# A minibinder against a Halolamina halobacterial output domain-containing protein

The surface covered by this 87-residue binder lay mostly on the β-strands of its target, a halobacterial output domain-containing protein from Halolamina. It combined a small hydrophobic patch with threonines, acidic side chains and nearby arginines.

Target sequence: MDTYTLVVRETSTHEGVDVDVIGEDGLIETTTQLTYSDYNVAPERDDDRPDRIEEEFTVDASSIDLQLERDGRTFAFQAIADGEVAARIEVADSDWDLRD

Starting binder: GPLLLIIPFRKGRAELRFVFFRDRGRVFAVITAKGIPEPDLDEIRRALRAAGIPLRLPPRPSEPLTEEDIESARRLVRDVLRRVFGR

Nothing here was measured: the structures were predicted, and every outcome was inferred from them. Each mutant was made from the reference, meaning the best binder so far, and compared with it.

1. Changing lysine 34 to methionine and glutamate 38 to aspartate was expected to reduce affinity sharply. In the starting binder, Lys34 formed a salt bridge with target Glu29, and Glu38 with target Arg9 and Arg52. The mutant could not be placed reliably. Removing one charge and shortening the reach of another may both have mattered.

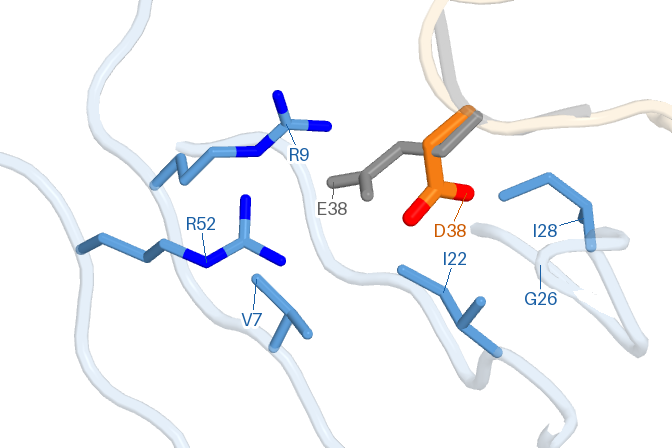
Glutamate 38 to aspartate, overlaid on the reference pose, with the old side chain gray, the new orange, and target residues including Arg9 and Arg52 blue. The close-ups each come from a single predicted structure, whose polar contacts are dashed; a bond that most other predictions lack is treated as absent in the text.

2. With proline 37 to valine and aspartate 42 to alanine, the mutant underperformed badly in silico. The loop proline had rested against target Leu27, which valine only grazed, and alanine gave up a salt bridge to target Arg9. Binder Glu38 also lost its backbone hydrogen bond to target Gly26, suggesting a disturbed turn into the helix.

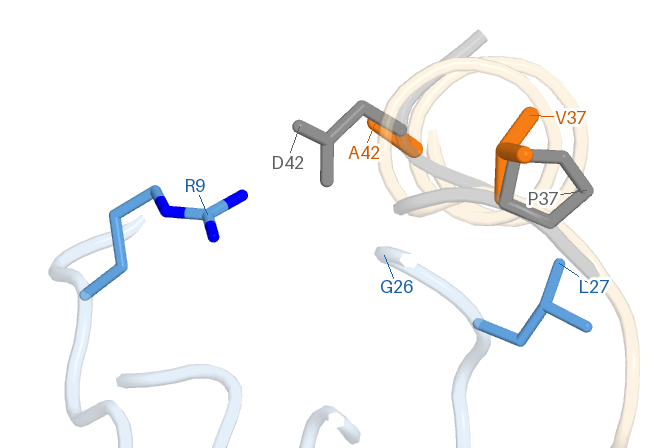
Proline 37 to valine and aspartate 42 to alanine, with target Arg9, Gly26 and Leu27.

3. Isoleucine 36 to valine left predicted affinity essentially unchanged, and the edit was not kept. One carbon smaller, this strand residue stopped packing against target Ile28 but preserved their backbone hydrogen bond. Elsewhere, binder Leu55 gained contact with target Gln33.

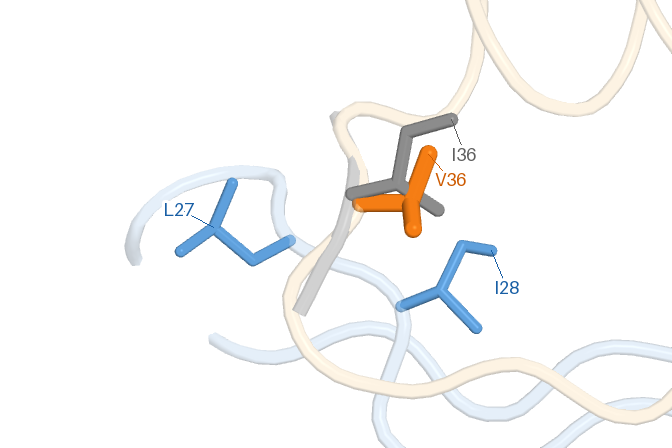
Isoleucine 36 to valine, beside target Leu27 and Ile28.

4. Glycine 35 to phenylalanine, paired with glutamate 38 to tyrosine, was expected to reduce affinity greatly. Both positions retained their backbone hydrogen bonds. Tyrosine, however, traded salt bridges with target Arg9 and Arg52 for hydrogen bonds to Arg9 and Asp20. Either new ring could have been responsible.

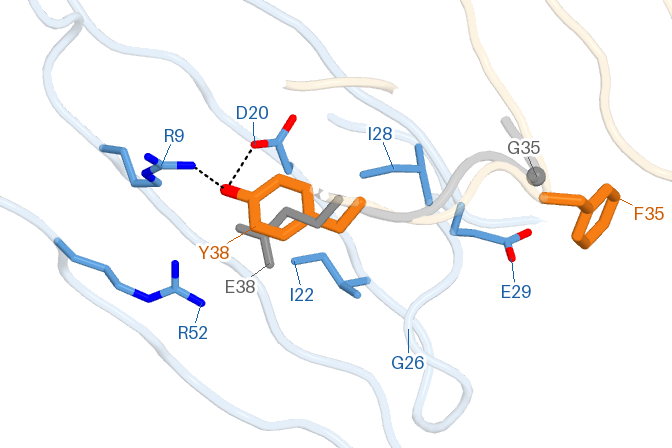
Glycine 35 to phenylalanine and glutamate 38 to tyrosine, with target Arg9, Asp20 and Ile28.

5. The mutant carrying leucine 41 to tyrosine and arginine 45 to asparagine fell far short in silico. From the binder's helix, Leu41 had packed against target Ile28 and Thr31, while Arg45 bridged target Asp18 and Asp20. No dependable pose emerged, perhaps because of crowding, the lost charge, or both.

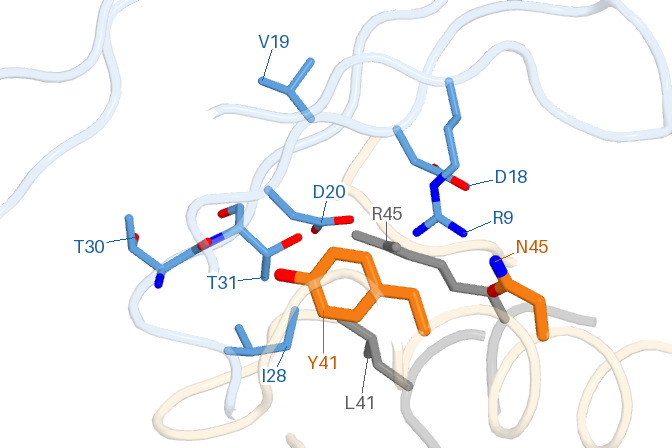
Leucine 41 to tyrosine and arginine 45 to asparagine, overlaid on the reference pose near target Asp18, Asp20 and Ile28.

6. Glutamate 38 to alanine, together with arginine 46 to glutamate, was expected to enhance affinity. Alanine surrendered the salt bridges but still touched target Ile22 and Ile28, and it removed a negative charge near target Asp20. Binder Glu46 hydrogen-bonded to target Ser12, whereas arginine had made no lasting contact. Less repulsion or the new bond could explain the gain, and both edits entered the reference.

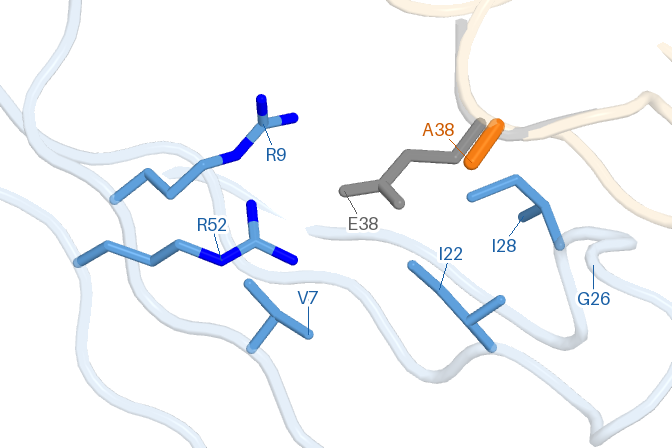
Glutamate 38 to alanine, with target Arg9, Ile22, Ile28 and Arg52.

7. Changing alanine 14 to lysine gave a mutant that underperformed in silico. Neither side chain, on the binder's second strand, steadily touched the target. Binder Ile36 lost its packing against target Ile28, but that loss had been tolerated in mutant 3, so the contacts offered no clear explanation.

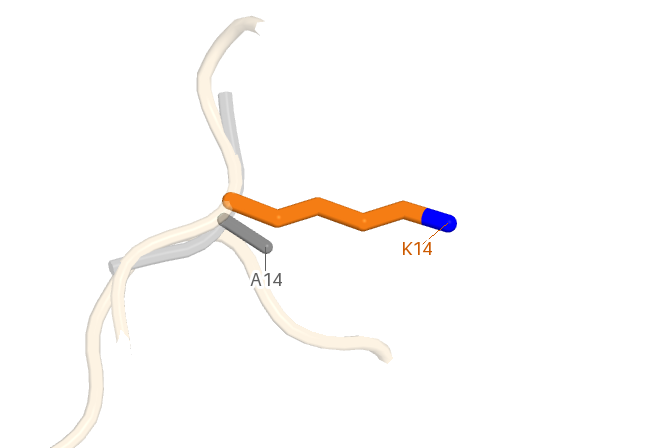
Alanine 14 to lysine, with no target residue close enough to draw.

8. Arginine 45 to valine and glutamate 46 to proline brought a steep drop in predicted affinity. The edits removed the side chains that had engaged target Asp18, Asp20 and Ser12, and the binder's placement became uncertain. Proline, lacking a backbone amide hydrogen, may also have disrupted the helix.

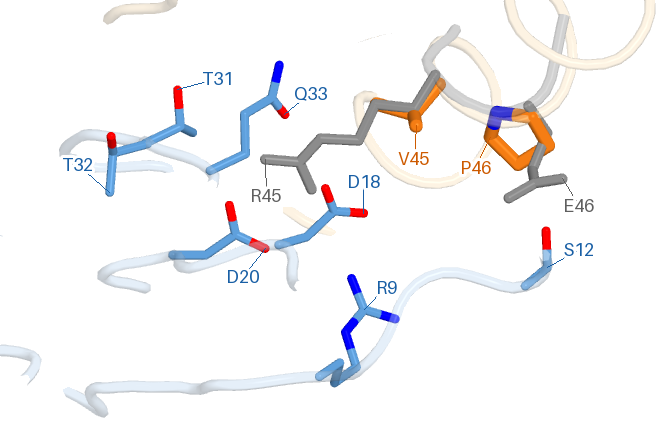
Arginine 45 to valine and glutamate 46 to proline, overlaid on the reference pose near target Ser12, Asp18 and Asp20.

9. Combining alanine 33 to tyrosine with isoleucine 36 to leucine underperformed severely in silico. On the binder's third strand, Ala33 had just brushed the target from Ile28 to Thr31, while Ile36 held target Ile28. With no trustworthy pose, crowding by tyrosine and the loss of strand-favoring β-branching remained only possible causes.

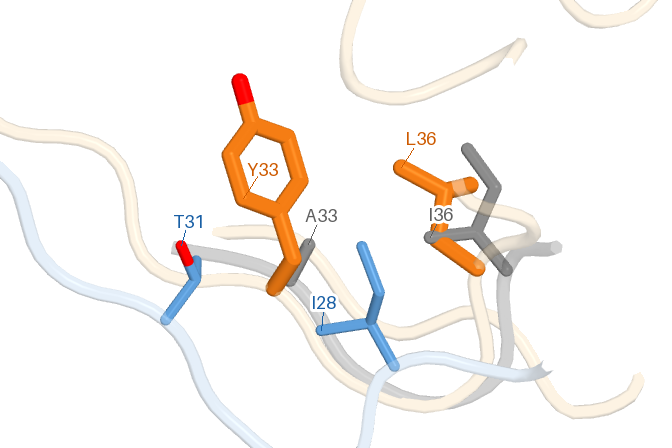
Alanine 33 to tyrosine and isoleucine 36 to leucine, with target Ile28 and Thr31.

10. With isoleucine 36 to valine and arginine 49 to tyrosine, the mutant outperformed the reference in silico. Tyrosine replaced a salt bridge to target Asp18 with a hydrogen bond and lay against Thr13 as well as Thr11. Binder Arg26 gained a salt bridge to target Glu15, and binder Ile31 a backbone hydrogen bond to target Gln33. Valine again kept only its backbone bond; its earlier neutrality pointed to tyrosine without proving it responsible. Both edits were carried forward.

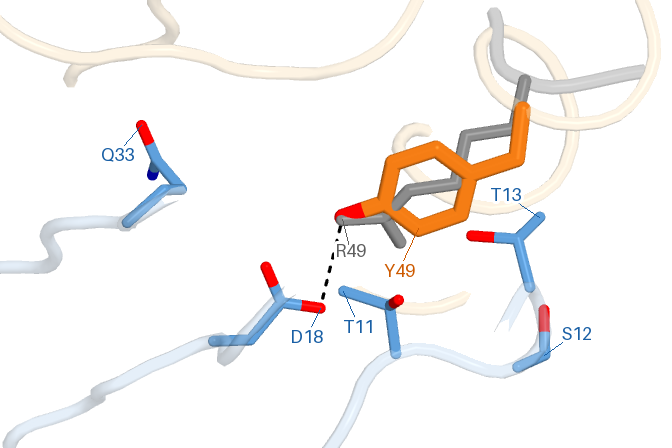
Arginine 49 to tyrosine, with target Thr11, Thr13 and Asp18.

11. Proline 58 to glutamate was expected to enhance affinity, and it joined the reference. Neither residue held on to the target, but the neighboring loop contacts shifted. Binder Arg56 and Leu57 gained backbone hydrogen bonds to target Gln33, and Arg56 settled against target Thr35 as binder Leu55 lost its bond there. Removing proline's rigid ring plausibly let the loop follow the target strand.

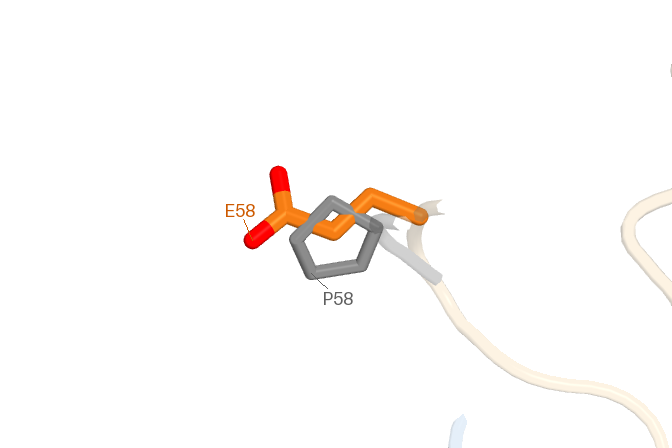
Proline 58 to glutamate, with no target residue within drawing range.

12. Aspartate 42 to tyrosine and leucine 55 to tyrosine together underperformed by a wide margin in silico. Binder Tyr42 forfeited the salt bridge to target Arg9. Binder Tyr55 still met target Gln33 and added a backbone bond to Thr35, but neighboring Arg56 lost its contacts with both. The bridge from binder Arg26 to target Glu15 also disappeared.

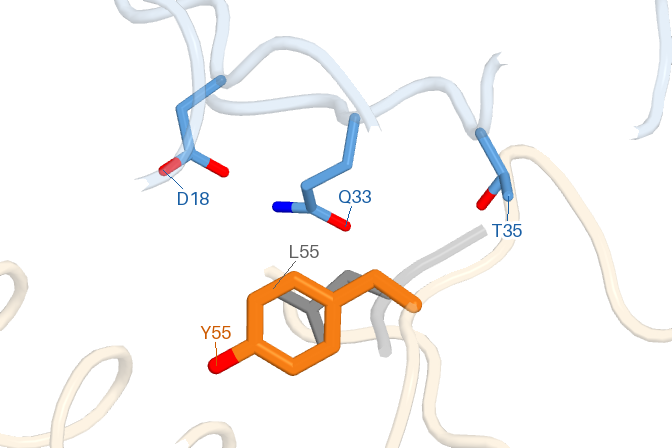
Leucine 55 to tyrosine, with target Asp18, Gln33 and Thr35.

13. Arginine 45 to serine was expected to reduce affinity drastically. Short, neutral serine could not replace the salt bridges to target Asp18 and Asp20, and no reliable pose was found. This single edit suggested that those bridges, with a hydrogen bond to target Thr31, outweighed any repulsion from target Arg9.

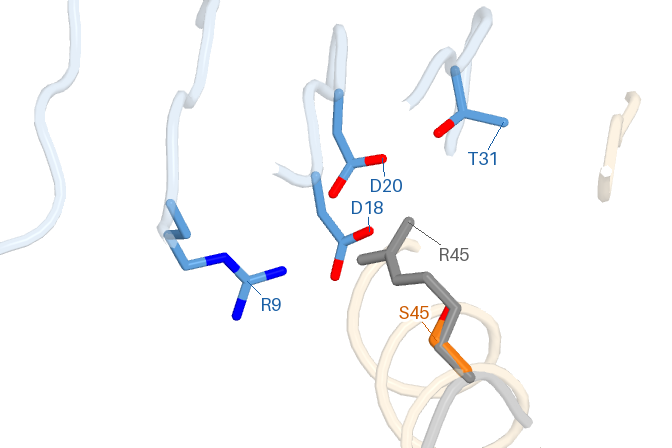
Arginine 45 to serine, overlaid on the reference pose near target Arg9, Asp18, Asp20 and Thr31.

14. Changing valine 36 to tyrosine left the mutant far behind in silico. The backbone hydrogen bond to target Ile28 vanished, and the binder adopted a different pose. A site that accepted isoleucine and valine apparently could not accommodate the ring.

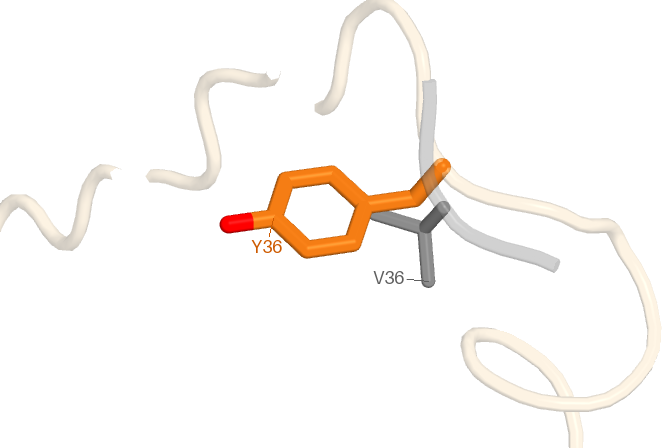
Valine 36 to tyrosine, with the old binder overlaid on the new pose and no target residue nearby.

15. Valine 36 to threonine, with leucine 41 to asparagine, was expected to reduce affinity heavily. Both original residues had met target Ile28, and the mutant had no convincing placement. Polar groups were probably costly to bury against this hydrophobic patch, though the edits were not tested separately.

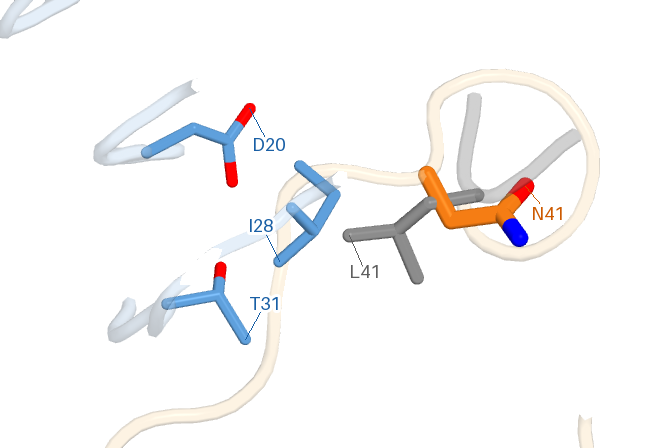
Leucine 41 to asparagine, overlaid on the reference pose near target Asp20, Ile28 and Thr31.

16. Glycine 35 to leucine greatly underperformed in silico. The backbone bond to target Ile28 survived, but binder Lys34 stopped packing against target Glu29, and binder Arg56 lost its bond to target Gln33. Glycine may have allowed a backbone shape that a side chain strained.

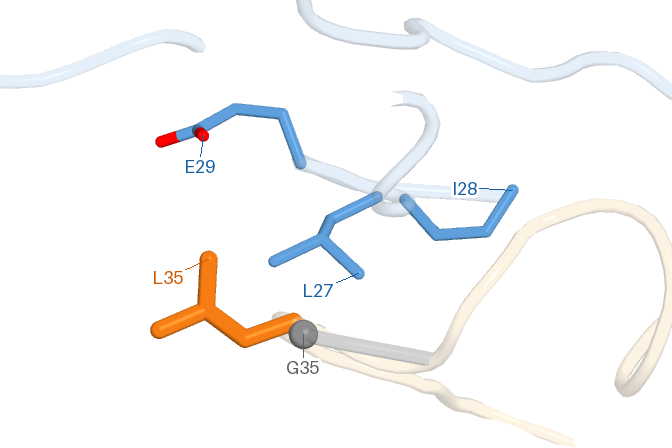
Glycine 35 to leucine, with target Leu27, Ile28 and Glu29.

17. Glycine 35 to tyrosine was expected to reduce affinity, though less than leucine had. The bond to target Ile28 again persisted, while target Thr35 lost contact with binder Arg56 and gained a backbone bond from binder Leu55. Since the larger residue cost less, bulk alone seemed not to explain the preference for glycine.

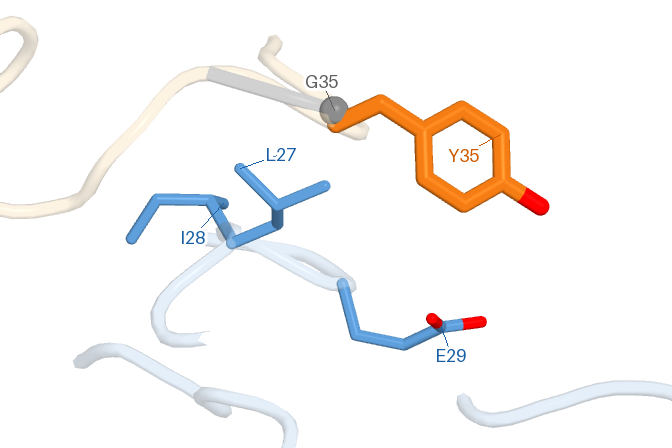
Glycine 35 to tyrosine, beside target Leu27, Ile28 and Glu29.

18. Arginine 45 to asparagine and tyrosine 49 to asparagine caused a large fall in computed affinity. Both original side chains had engaged target Asp18, and the ring had covered target Thr11 and Thr13. The pose became uncertain, as it had whenever binder Arg45 was replaced, so the second edit's share was unknown.

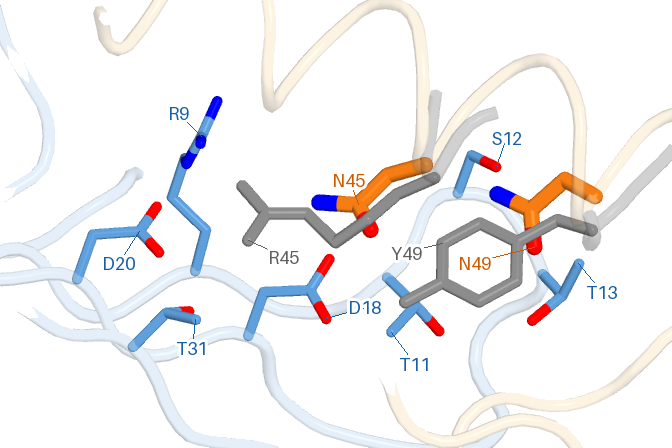
Arginine 45 and tyrosine 49 to asparagine, overlaid on the reference pose near target Thr11, Asp18 and Asp20.

19. The mutant with glycine 35 to glutamine and tyrosine 49 to phenylalanine strongly underperformed in silico. Phenylalanine still covered target Thr11 and Thr13 but lacked the hydroxyl that bonded to Asp18. Glutamine kept the backbone bond to target Ile28, while bonds to target Glu15 and Gln33 were lost elsewhere. Because replacing this glycine had already been costly, the hydroxyl's value remained unresolved.

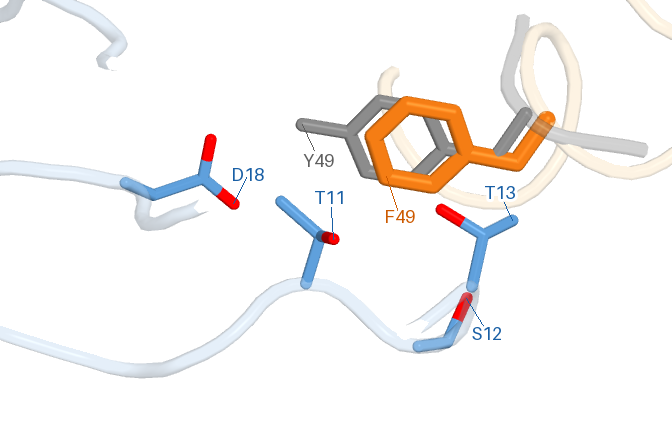
Tyrosine 49 to phenylalanine, with target Thr11, Thr13 and Asp18.

The best design overall was mutant 11, which far outperformed the start in silico. It carried isoleucine 36 to valine, glutamate 38 to alanine, arginine 46 to glutamate, arginine 49 to tyrosine and proline 58 to glutamate, and its interface was predicted with confidence.

Final binder: GPLLLIIPFRKGRAELRFVFFRDRGRVFAVITAKGVPAPDLDEIREALYAAGIPLRLEPRPSEPLTEEDIESARRLVRDVLRRVFGR

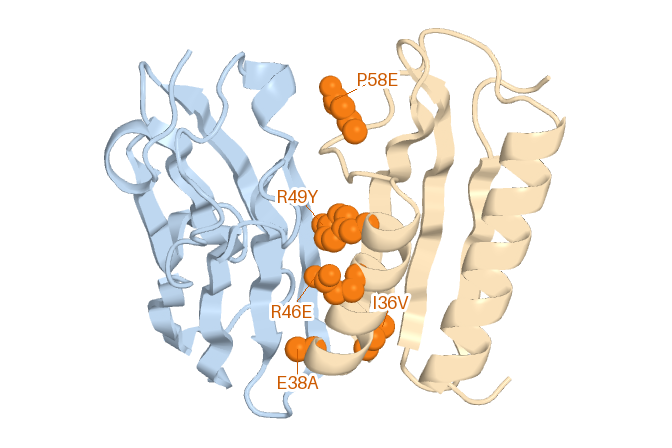
The final complex, with the target pale blue, the binder pale orange and side chains differing from the start as orange spheres.

The predictions favored a binder strand paired with the backbone of target Ile28, using glycine at 35 and valine or isoleucine at 36, with Lys34 meeting target Glu29. Along the binder's helix, they favored small Ala38 and aliphatic Leu41 over the hydrophobic patch, Asp42 opposite target Arg9 and, most clearly, Arg45 reaching target Asp18 and Asp20. Binder Glu46 and Tyr49 suited the target's serine and threonine loop, although, of the helix positions, only 45 was tested alone. In the binder's following loop, glutamate was preferred to proline at 58, apparently helping backbone bonds form with target Gln33. The predictions argued against a side chain at 35, a ring at 36, lysine at 14 and loss of the arginine at 45, and, less certainly, against polar or bulky residues at 41 and loss of the acid at 42.